User: The target is a tetratricopeptide repeat-domain-containing protein from Aspergillaceae.

Target sequence: MNSTLQCSTQGGPAISIFELLCQNRSKLMSGPNHVSSIDSIIELGNWYADRGKLAEAEVLYQHALQGYRGALGQYAVSSLETLDSLGIIYSAANKPDEARRMLFSALEGKLKVFGAEHRSTLMTAHNIGKFYADQGENR

Starting minibinder: MTKEQKEFLKIALRLFFIGDKDIKIPEEEKKLLEKVVLANIKKFGKDPKYKKLRELAEKYLENGGSSKGIFDSDEEAEDEIEEIEDLLD

Co-folded model of the target and the binder:
């Protein structure tokens, strides 16, 4: 159901997004479309991230990460990509310890699942390099 | 060489050889990044176009995973890395 997202939640409070997740948690975790419901949470997170709403995106990605790990395991592609997304938004939010943990967790997992030459692994490695380079150029 | 490989290698080269003295990458994390760099350089090791990149990586490894002493000055390091970056374009 996407009508709530289309209501132009301009600068809506993070509490309202948290309440939405709480209201739908049991459907998302136990319904017959469990994984597809988590995919919808990612799409909403992406929508907020694209608009610079980093705190809202974080809440959605954290919920999605828990769902993917529970449904598919910690090395599932969806779990690893969500870690990468979390690392990117933590870096943009100037939360370097959190960004580092997420990005390196993603890198370790992608090395194990895809290997060092895979495009997805390289993208995460690039994000880590950029994260450290940005810190070096930070004033 | 893919676009992703080029972009990663450019940023990694600057991070390891030009790098800000004030930034310290934890050793375990540095080793993971080095693993990705080396695996991707080995893929192109037979291509004479990338000989300088390969030789730089070998010197770095022989130096115990350090850029210390590989270049005589920061200016030399910048010049060499720029030349390699041009090859990656």
């Amino acid at each position: 159901m996407n009508s709530t997202l289309q209501c132009s939640t301009q600068g809506g409070p993070a509490i309202s997004i948290f309440e939405l997740l709480c209201q739908n948690r049991s459907k998302l975790m136990s319904g017959p479309n469990h994984v597809s419901s988590i995919d919808s949470i990612i799409e909403l997170g992406n929508w907020y991230a694209d608009r610079g709403k980093l705190a809202e995106a974080e809440v959605l990605y954290q919920h999605a990460l828990q769902g993917y790990r529970g449904a598919l395991g910690q090395y599932a592609v969806s779990s690893l990509e969500t870690l990468d997304s979390l690392g990117i938004i933590y870096s943009a939010a100037n939360k370097p310890d959190e960004a580092r943990r997420m990005l390196f967790s993603a890198l370790e997992g992608k090395l194990k699942v895809f290997g060092a030459e895979h495009r997805s692994t390289l993208m995460t490695a690039h994000n880590i390099g950029k994260f450290y380079a940005d810190q070096g150029e930070n004033r | 060489m893919t676009k992703e490989q080029k972009e990663f290698l450019k940023i990694a080269l600057r991070l390891f050889f030009i790098g800000d003295k004030d930034i310290k990458i934890p050793e375990e994390e540095k080793k993971l990044l080095e693993k990705v760099v080396l695996a991707n350089i080995k893929k192109f090791g037979k291509d004479p176009k990338y000989k300088k990149l390969r030789e730089l990586a070998e010197k770095y490894l022989e130096n115990g995973g350090s850029s210390k002493g590989i270049f005589d000055s920061d200016e030399e390091a910048e010049d060499e890395i720029e030349e390699i970056e041009d090859l990656l374009d």

All structures and binding effects discussed here are computed predictions, not measurements.

Would K43→Y be expected to hurt the binder's grip on the target?

Model: No, predicted binding holds about steady. K43, in the binder's second helix, only grazes E117 in a target loop, and tyrosine finds no lasting partner there. The lysine seems to have little to lose, and the starting design remains the running best.

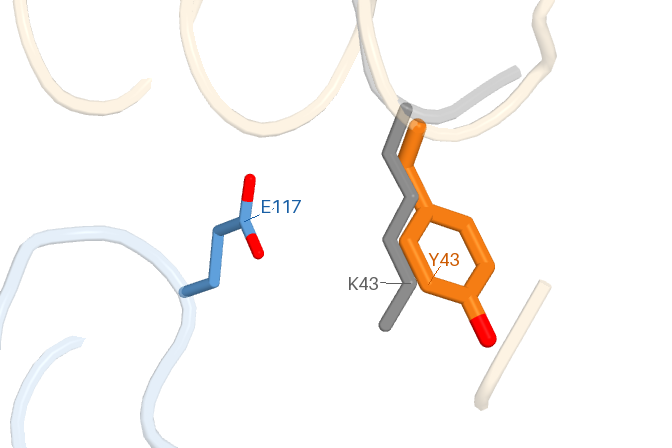
K43→Y beside the target's E117, with the old side chain in gray, the new one in orange and target residues in blue. Here and below, any dashes link polar atoms that lie close in one sampled model; the text follows the consensus of the predictions, so the two can differ.

User: Is predicted binding impaired by F8→I?

Model: Yes, it is impaired. F8, in the binder's first helix, lies against the target's L122, A125 and H126. The isoleucine mutant has no reliably modelled pose, so its contacts are unknown, but a smaller, branched side chain probably cannot cover this patch as the flat ring does.

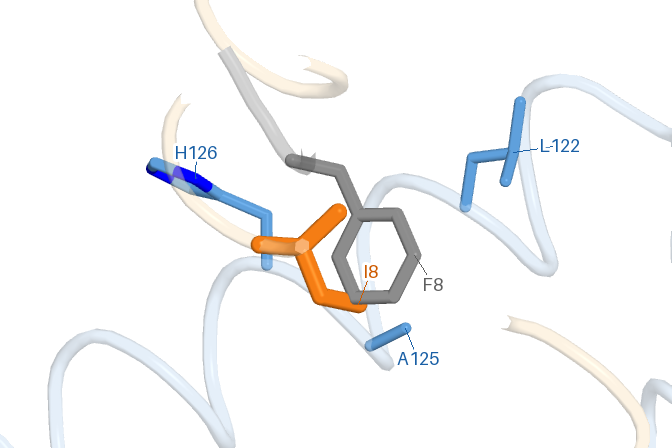
F8→I with the target's L122, A125 and H126.

User: True or false: I23→V is predicted to cost the binder some of its binding.

Model: False; it gains predicted binding. I23, in the loop between the binder's first and second helices, touches the target's Y132 and G136. Valine keeps Y132 and meets Q135 in place of G136. The shorter hydrophobic side chain may settle more easily against the end of this target helix. This mutant becomes the running best.

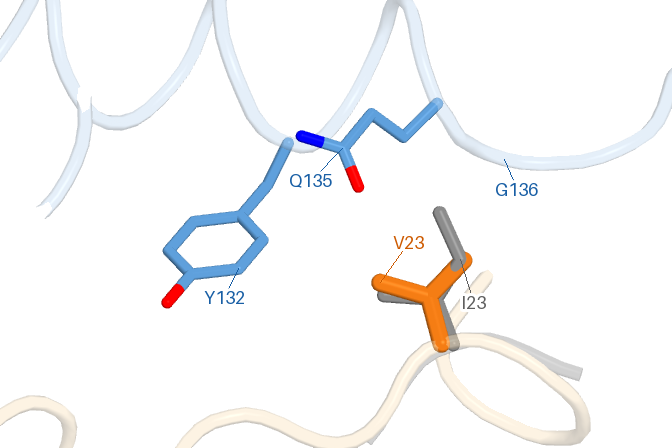
I23→V with the target's Y132, Q135 and G136.

User: Does the E4→P mutant gain or lose predicted affinity compared with the running best?

Model: It loses a great deal of predicted affinity. E4, early in the binder's first helix, forms a salt bridge with the target's R119 and touches L122. Proline meets M123 and H126 instead, while the binder's F8 leaves L122 and its I11 leaves H126 and K130. Proline's rigid backbone and missing amide hydrogen may disturb how the helix sits.

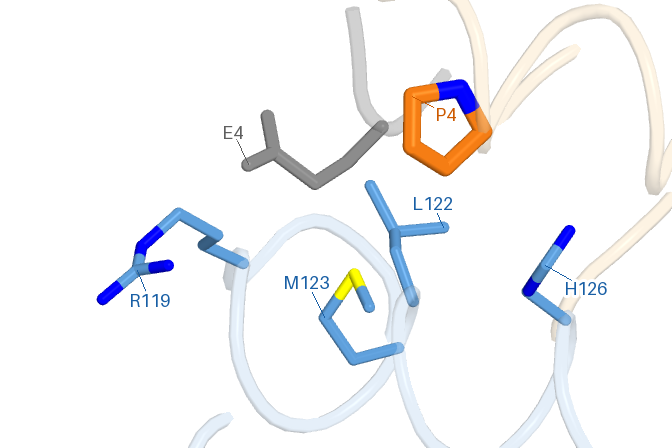
E4→P with the target's R119, L122, M123 and H126.

User: Would Q5→E be expected to loosen the binder's hold?

Model: Yes, it would weaken binding in the prediction. Q5, in the first helix, just brushes the target's L122. Glutamate sits more firmly against it, but the binder's E4 loses touch with the target's R119 and L122. A negative charge may be unwelcome against that hydrophobic leucine.

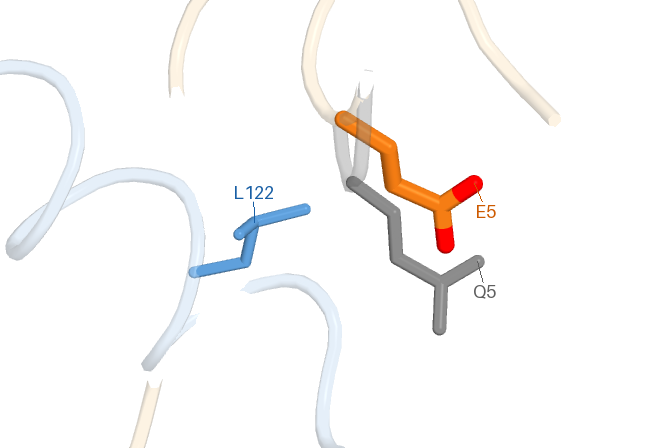
Q5→E beside the target's L122.

User: Does modelled binding suffer with I18→E?

Model: Yes, it suffers. Neither isoleucine nor glutamate at this position in the first helix keeps steady contact with the target, so the contacts don't explain the loss. Replacing a hydrophobic side chain with a charged one might unsettle the binder's own fold.

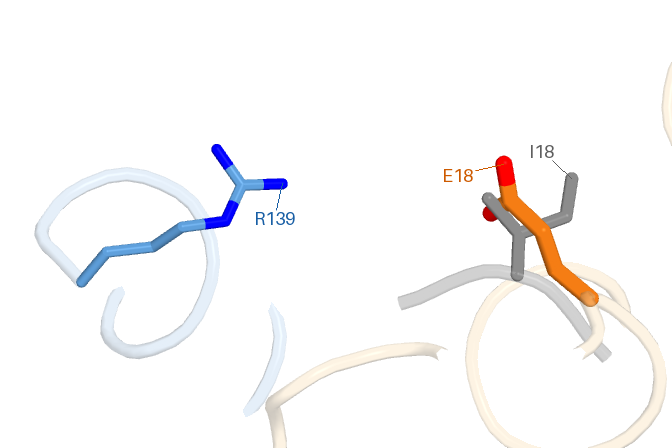
I18→E with the target's R139.

User: True or false: I25→L would cost some predicted binding.

Model: True, predicted binding is lost. I25, in the binder's loop, rests on the target's Y132. Leucine keeps that contact and adds F104, yet across the interface the binder's E4 and F8 both come away from the target's L122. The different branching may shift the binder, gaining local contact at the first helix's expense.

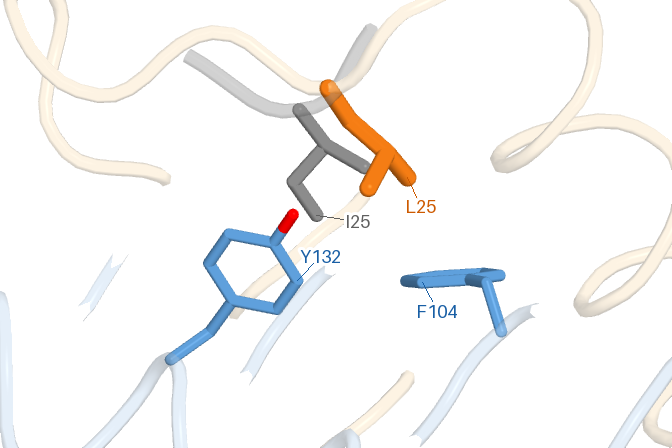
I25→L with the target's F104 and Y132.

User: Explain whether P26→Y gains or loses computed affinity against the running best.

Model: It loses computed affinity. The loop residue P26 lightly touches the target's Y132, whereas tyrosine lies against R100. Again the binder's E4 and F8 part from the target's L122. Proline may hold the loop in a useful shape that the bulkier, more flexible tyrosine does not maintain.

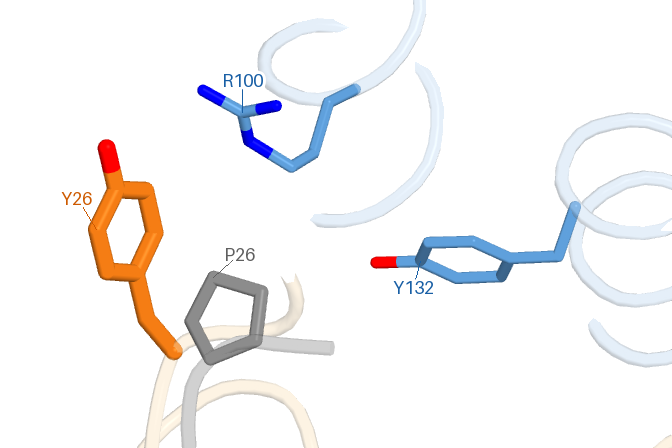
P26→Y with the target's R100 and Y132.

User: Would the E29→A mutant be predicted to have a weaker grip?

Model: Yes, its predicted grip is weaker. E29, in the second helix, makes a salt bridge to the target's R100, hydrogen-bonds to Y132 and leans on F104. Alanine still touches both aromatic residues but can form neither polar interaction, which suggests that the carboxylate matters here.

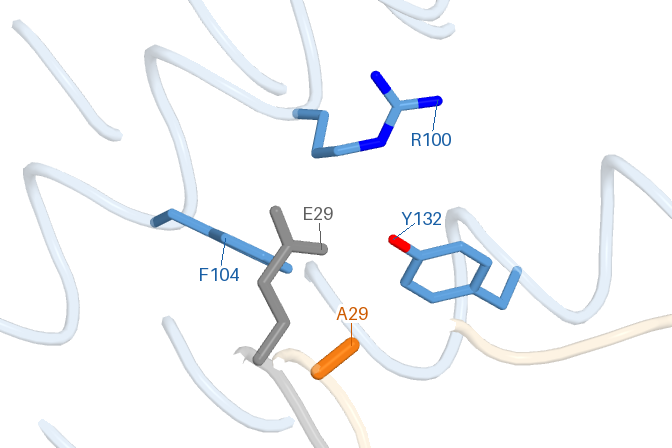
E29→A with the target's R100, F104 and Y132.

User: Is predicted binding impaired by I11→L?

Model: No, it is roughly preserved. I11, in the first helix, covers the target's H126, G129 and K130. Leucine keeps G129 and K130, and the binder's E7 picks up H126. Either of these similarly sized hydrophobic residues appears to fit, and the running best keeps I11.

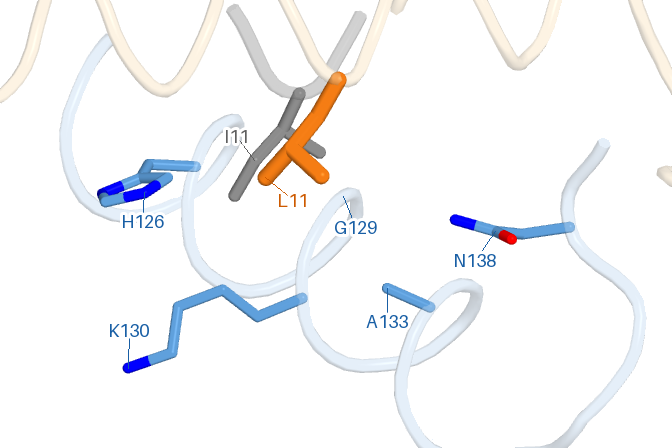
I11→L with the target's H126, G129, K130 and A133.

User: True or false: L15→F would reduce modelled binding.

Model: True, modelled binding drops sharply. L15, in the first helix, sits against the target's Y132. With phenylalanine, no dependable placement of the binder emerges. The ring may be too bulky for the space beside that tyrosine, though there are no contacts to confirm this.

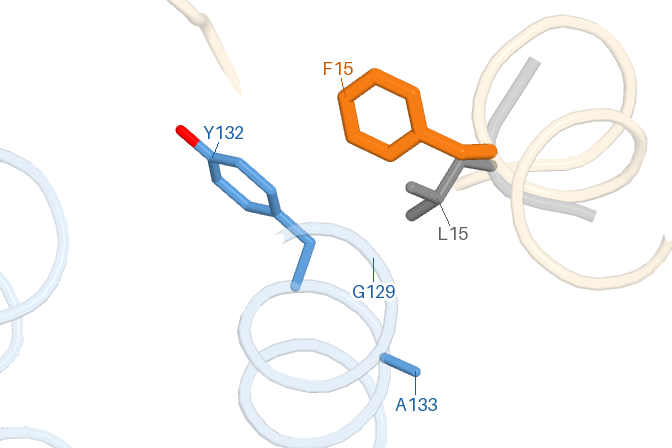
L15→F with the target's G129, Y132 and A133.

User: Does F8→T + I11→K gain or lose predicted affinity relative to the running best?

Model: It loses predicted affinity by a wide margin, and the pose becomes uncertain. Together, the binder's F8 and I11 cover the target helix from L122 to K130. Threonine is small and polar, and lysine may bring a positive charge near the target's K130. Losing that hydrophobic face is a plausible cause, but the blame cannot be divided between the mutations.

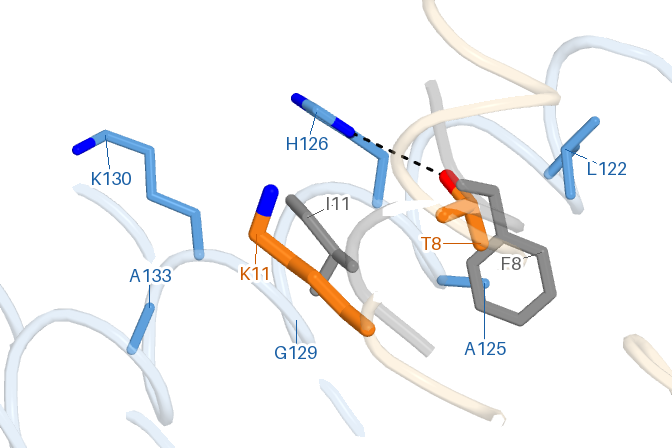
F8→T + I11→K with the target's L122, A125, H126, G129, K130 and A133.

User: Would K24→F be expected to hurt the binder's grip?

Model: Yes, predicted binding weakens greatly. Lysine and phenylalanine at this loop position both only skim the target's Y132, so local contacts don't account for it. Farther away, the binder's E4 loses the target's R119 and L122, and its I11 loses H126, hinting that a change in the loop moves the first helix.

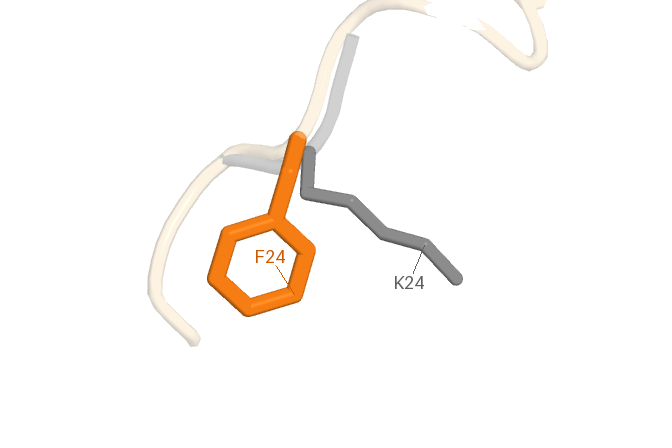
Close-up of K24→F, with no target residue near enough to be drawn.

User: Is computed binding impaired by E4→L?

Model: Not at all; computed binding is enhanced. Leucine gives up the salt bridge to the target's R119 but lies across L122, M123 and H126, while the binder's L32 gains the target's L107, E108 and L111. Hydrophobic coverage seems worth more here than the charge pair. Proline also reached M123 and H126, so its poor showing may owe more to its backbone and its loss of L122. E4→L joins I23→V in the running best.

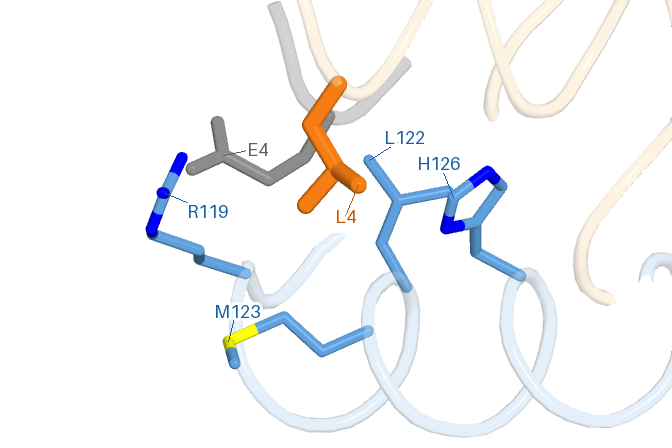
E4→L with the target's R119, L122, M123 and H126.

User: True or false: E29→D + L32→I would cost the binder some predicted binding.

Model: False; predicted binding improves. Both positions lie in the second helix. Aspartate keeps the salt bridge to the target's R100 and the contact with F104, and makes a hydrogen bond to Y132 that glutamate lacks in the E4→L design. Isoleucine retains the target's L107 and E108 and trades L111 for F104.

The binder's P26 also settles on the target's Y132, and its V23 on G136, suggesting a snugger loop. Neither mutation can be credited alone, and both enter the running best.

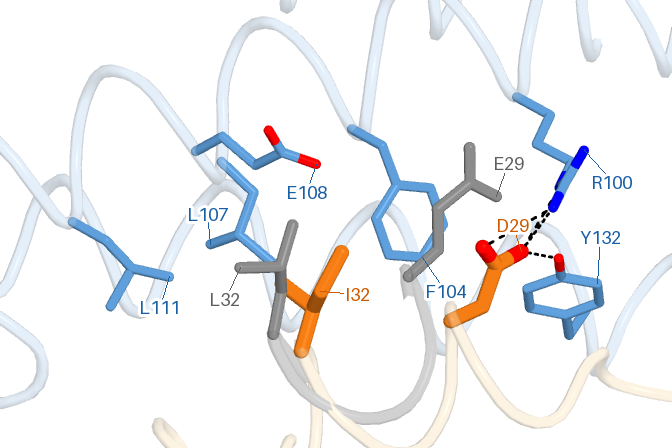
E29→D + L32→I with the target's R100, F104, L107, E108, L111 and Y132.

User: Explain whether I11→F + I32→L gains or loses modelled affinity compared with the running best.

Model: It loses modelled affinity. The binder's I11 now touches only the target's G129, and phenylalanine extends this to H126, K130 and A133. The restored L32 keeps E108 but swaps F104 and L107 for L111. Meanwhile, the binder's L15, V23 and P26 lose the target's G129, G136 and Y132, respectively. The ring might prop the helices apart, or the leucine might fit less well; this pairing cannot tell us which.

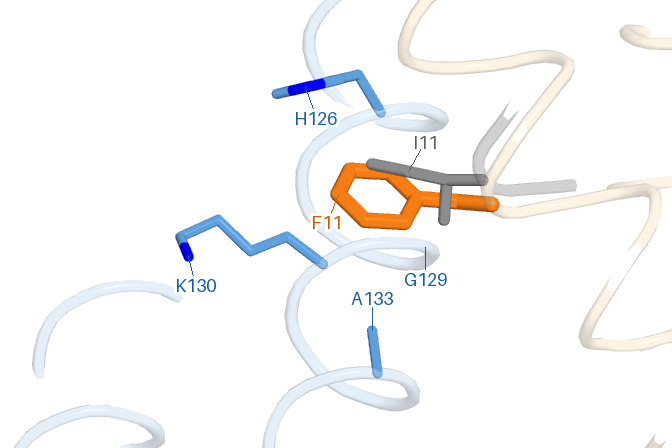
I11→F with the target's H126, G129, K130 and A133.

User: Would V36→M be predicted to weaken the binder's hold?

Model: Yes, the predicted hold is much weaker. V36, in the second helix, nestles against the target's L122 and A125. Methionine keeps these and reaches L111, A116 and T121, but the binder's L33 comes off the target's A125, its A39 off A116 and its L4 off H126. Despite new polar contacts nearby, the longer side chain probably crowds a space that suits valine.

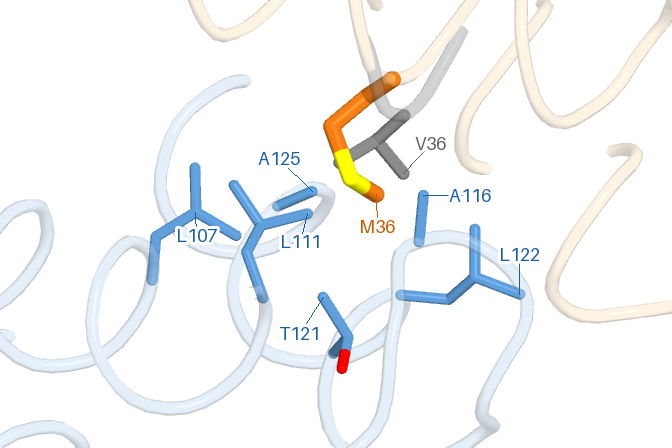
V36→M with the target's L107, L111, A116, T121, L122 and A125.

User: Is predicted binding impaired by E7→D?

Model: No, it stays about level. Both acidic residues touch the target's H126 from the first helix, so the extra length of glutamate seems unimportant. The running best keeps E7.

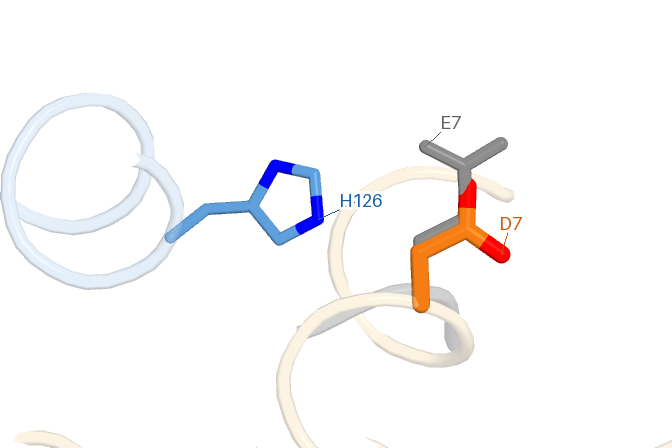
E7→D beside the target's H126.

User: True or false: L15→I would cost some computed binding.

Model: False; computed binding is largely retained. The binder's L15 now touches the target's G129 and Y132. Isoleucine keeps only G129, and the binder's V23 and P26 lose the target's G136 and Y132, with little apparent penalty. Given the phenylalanine result, size may matter more than branching here. The running best keeps L15.

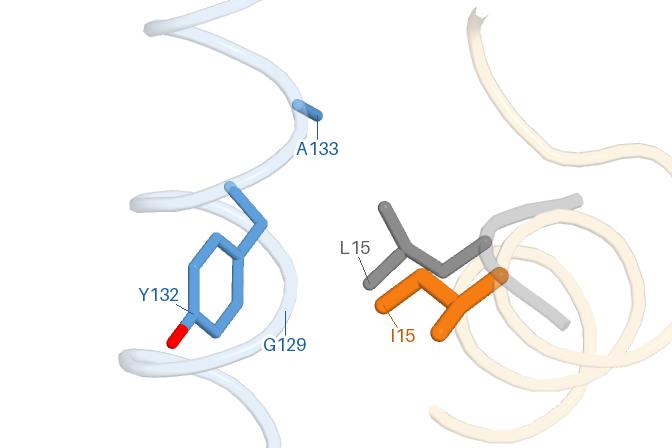
L15→I with the target's G129, Y132 and A133.

User: Which design is best overall?

Model: The one carrying E4→L + I23→V + E29→D + L32→I. It is predicted to bind far better than the starting design, with a confidently modelled interface.

Its sequence is: MTKLQKEFLKIALRLFFIGDKDVKIPEEDKKILEKVVLANIKKFGKDPKYKKLRELAEKYLENGGSSKGIFDSDEEAEDEIEEIEDLLD

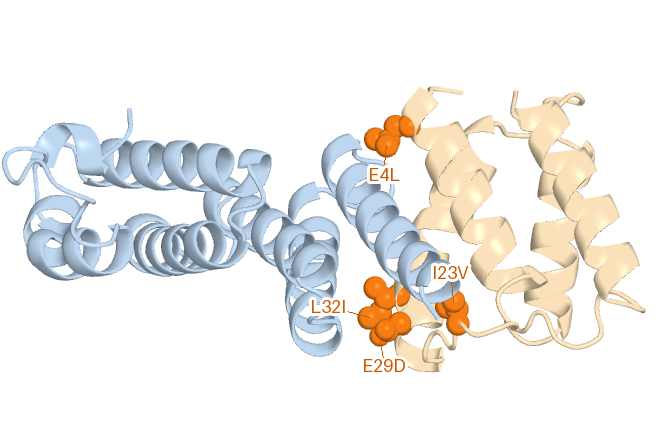
The whole final complex, with the target in pale blue, the binder in pale orange and side chains that differ from the start as orange spheres.

User: What does this target want from a binder?

Model: The predictions favor a closely fitted hydrophobic face along the target helix running from R119 to G136. On the binder's first helix, that means leucine at 4 over the target's L122, M123 and H126, phenylalanine at 8 over L122, A125 and H126, and leucine or isoleucine at 11 and 15 near G129 and Y132. In the binder's loop, they favor V23, I25 and P26 around the target's Y132 to G136.

On the binder's second helix, they favor an acidic residue at 29 to engage the target's R100 and Y132, with aspartate doing well alongside I32, which covers the target's F104, L107 and E108. The binder's L33 and compact V36 complete the face around the target's A125. Binder positions 7 and 43 tolerate the substitutions tried.

The predictions disfavor proline at binder position 4, glutamate at 5 or 18, a smaller residue at 8, extra bulk at 15 or 36, aromatics at 24 or 26, and loss of the acid at 29. Touching more of the target is no guarantee of improvement, since several mutants that add local contacts give up others elsewhere and lose predicted affinity.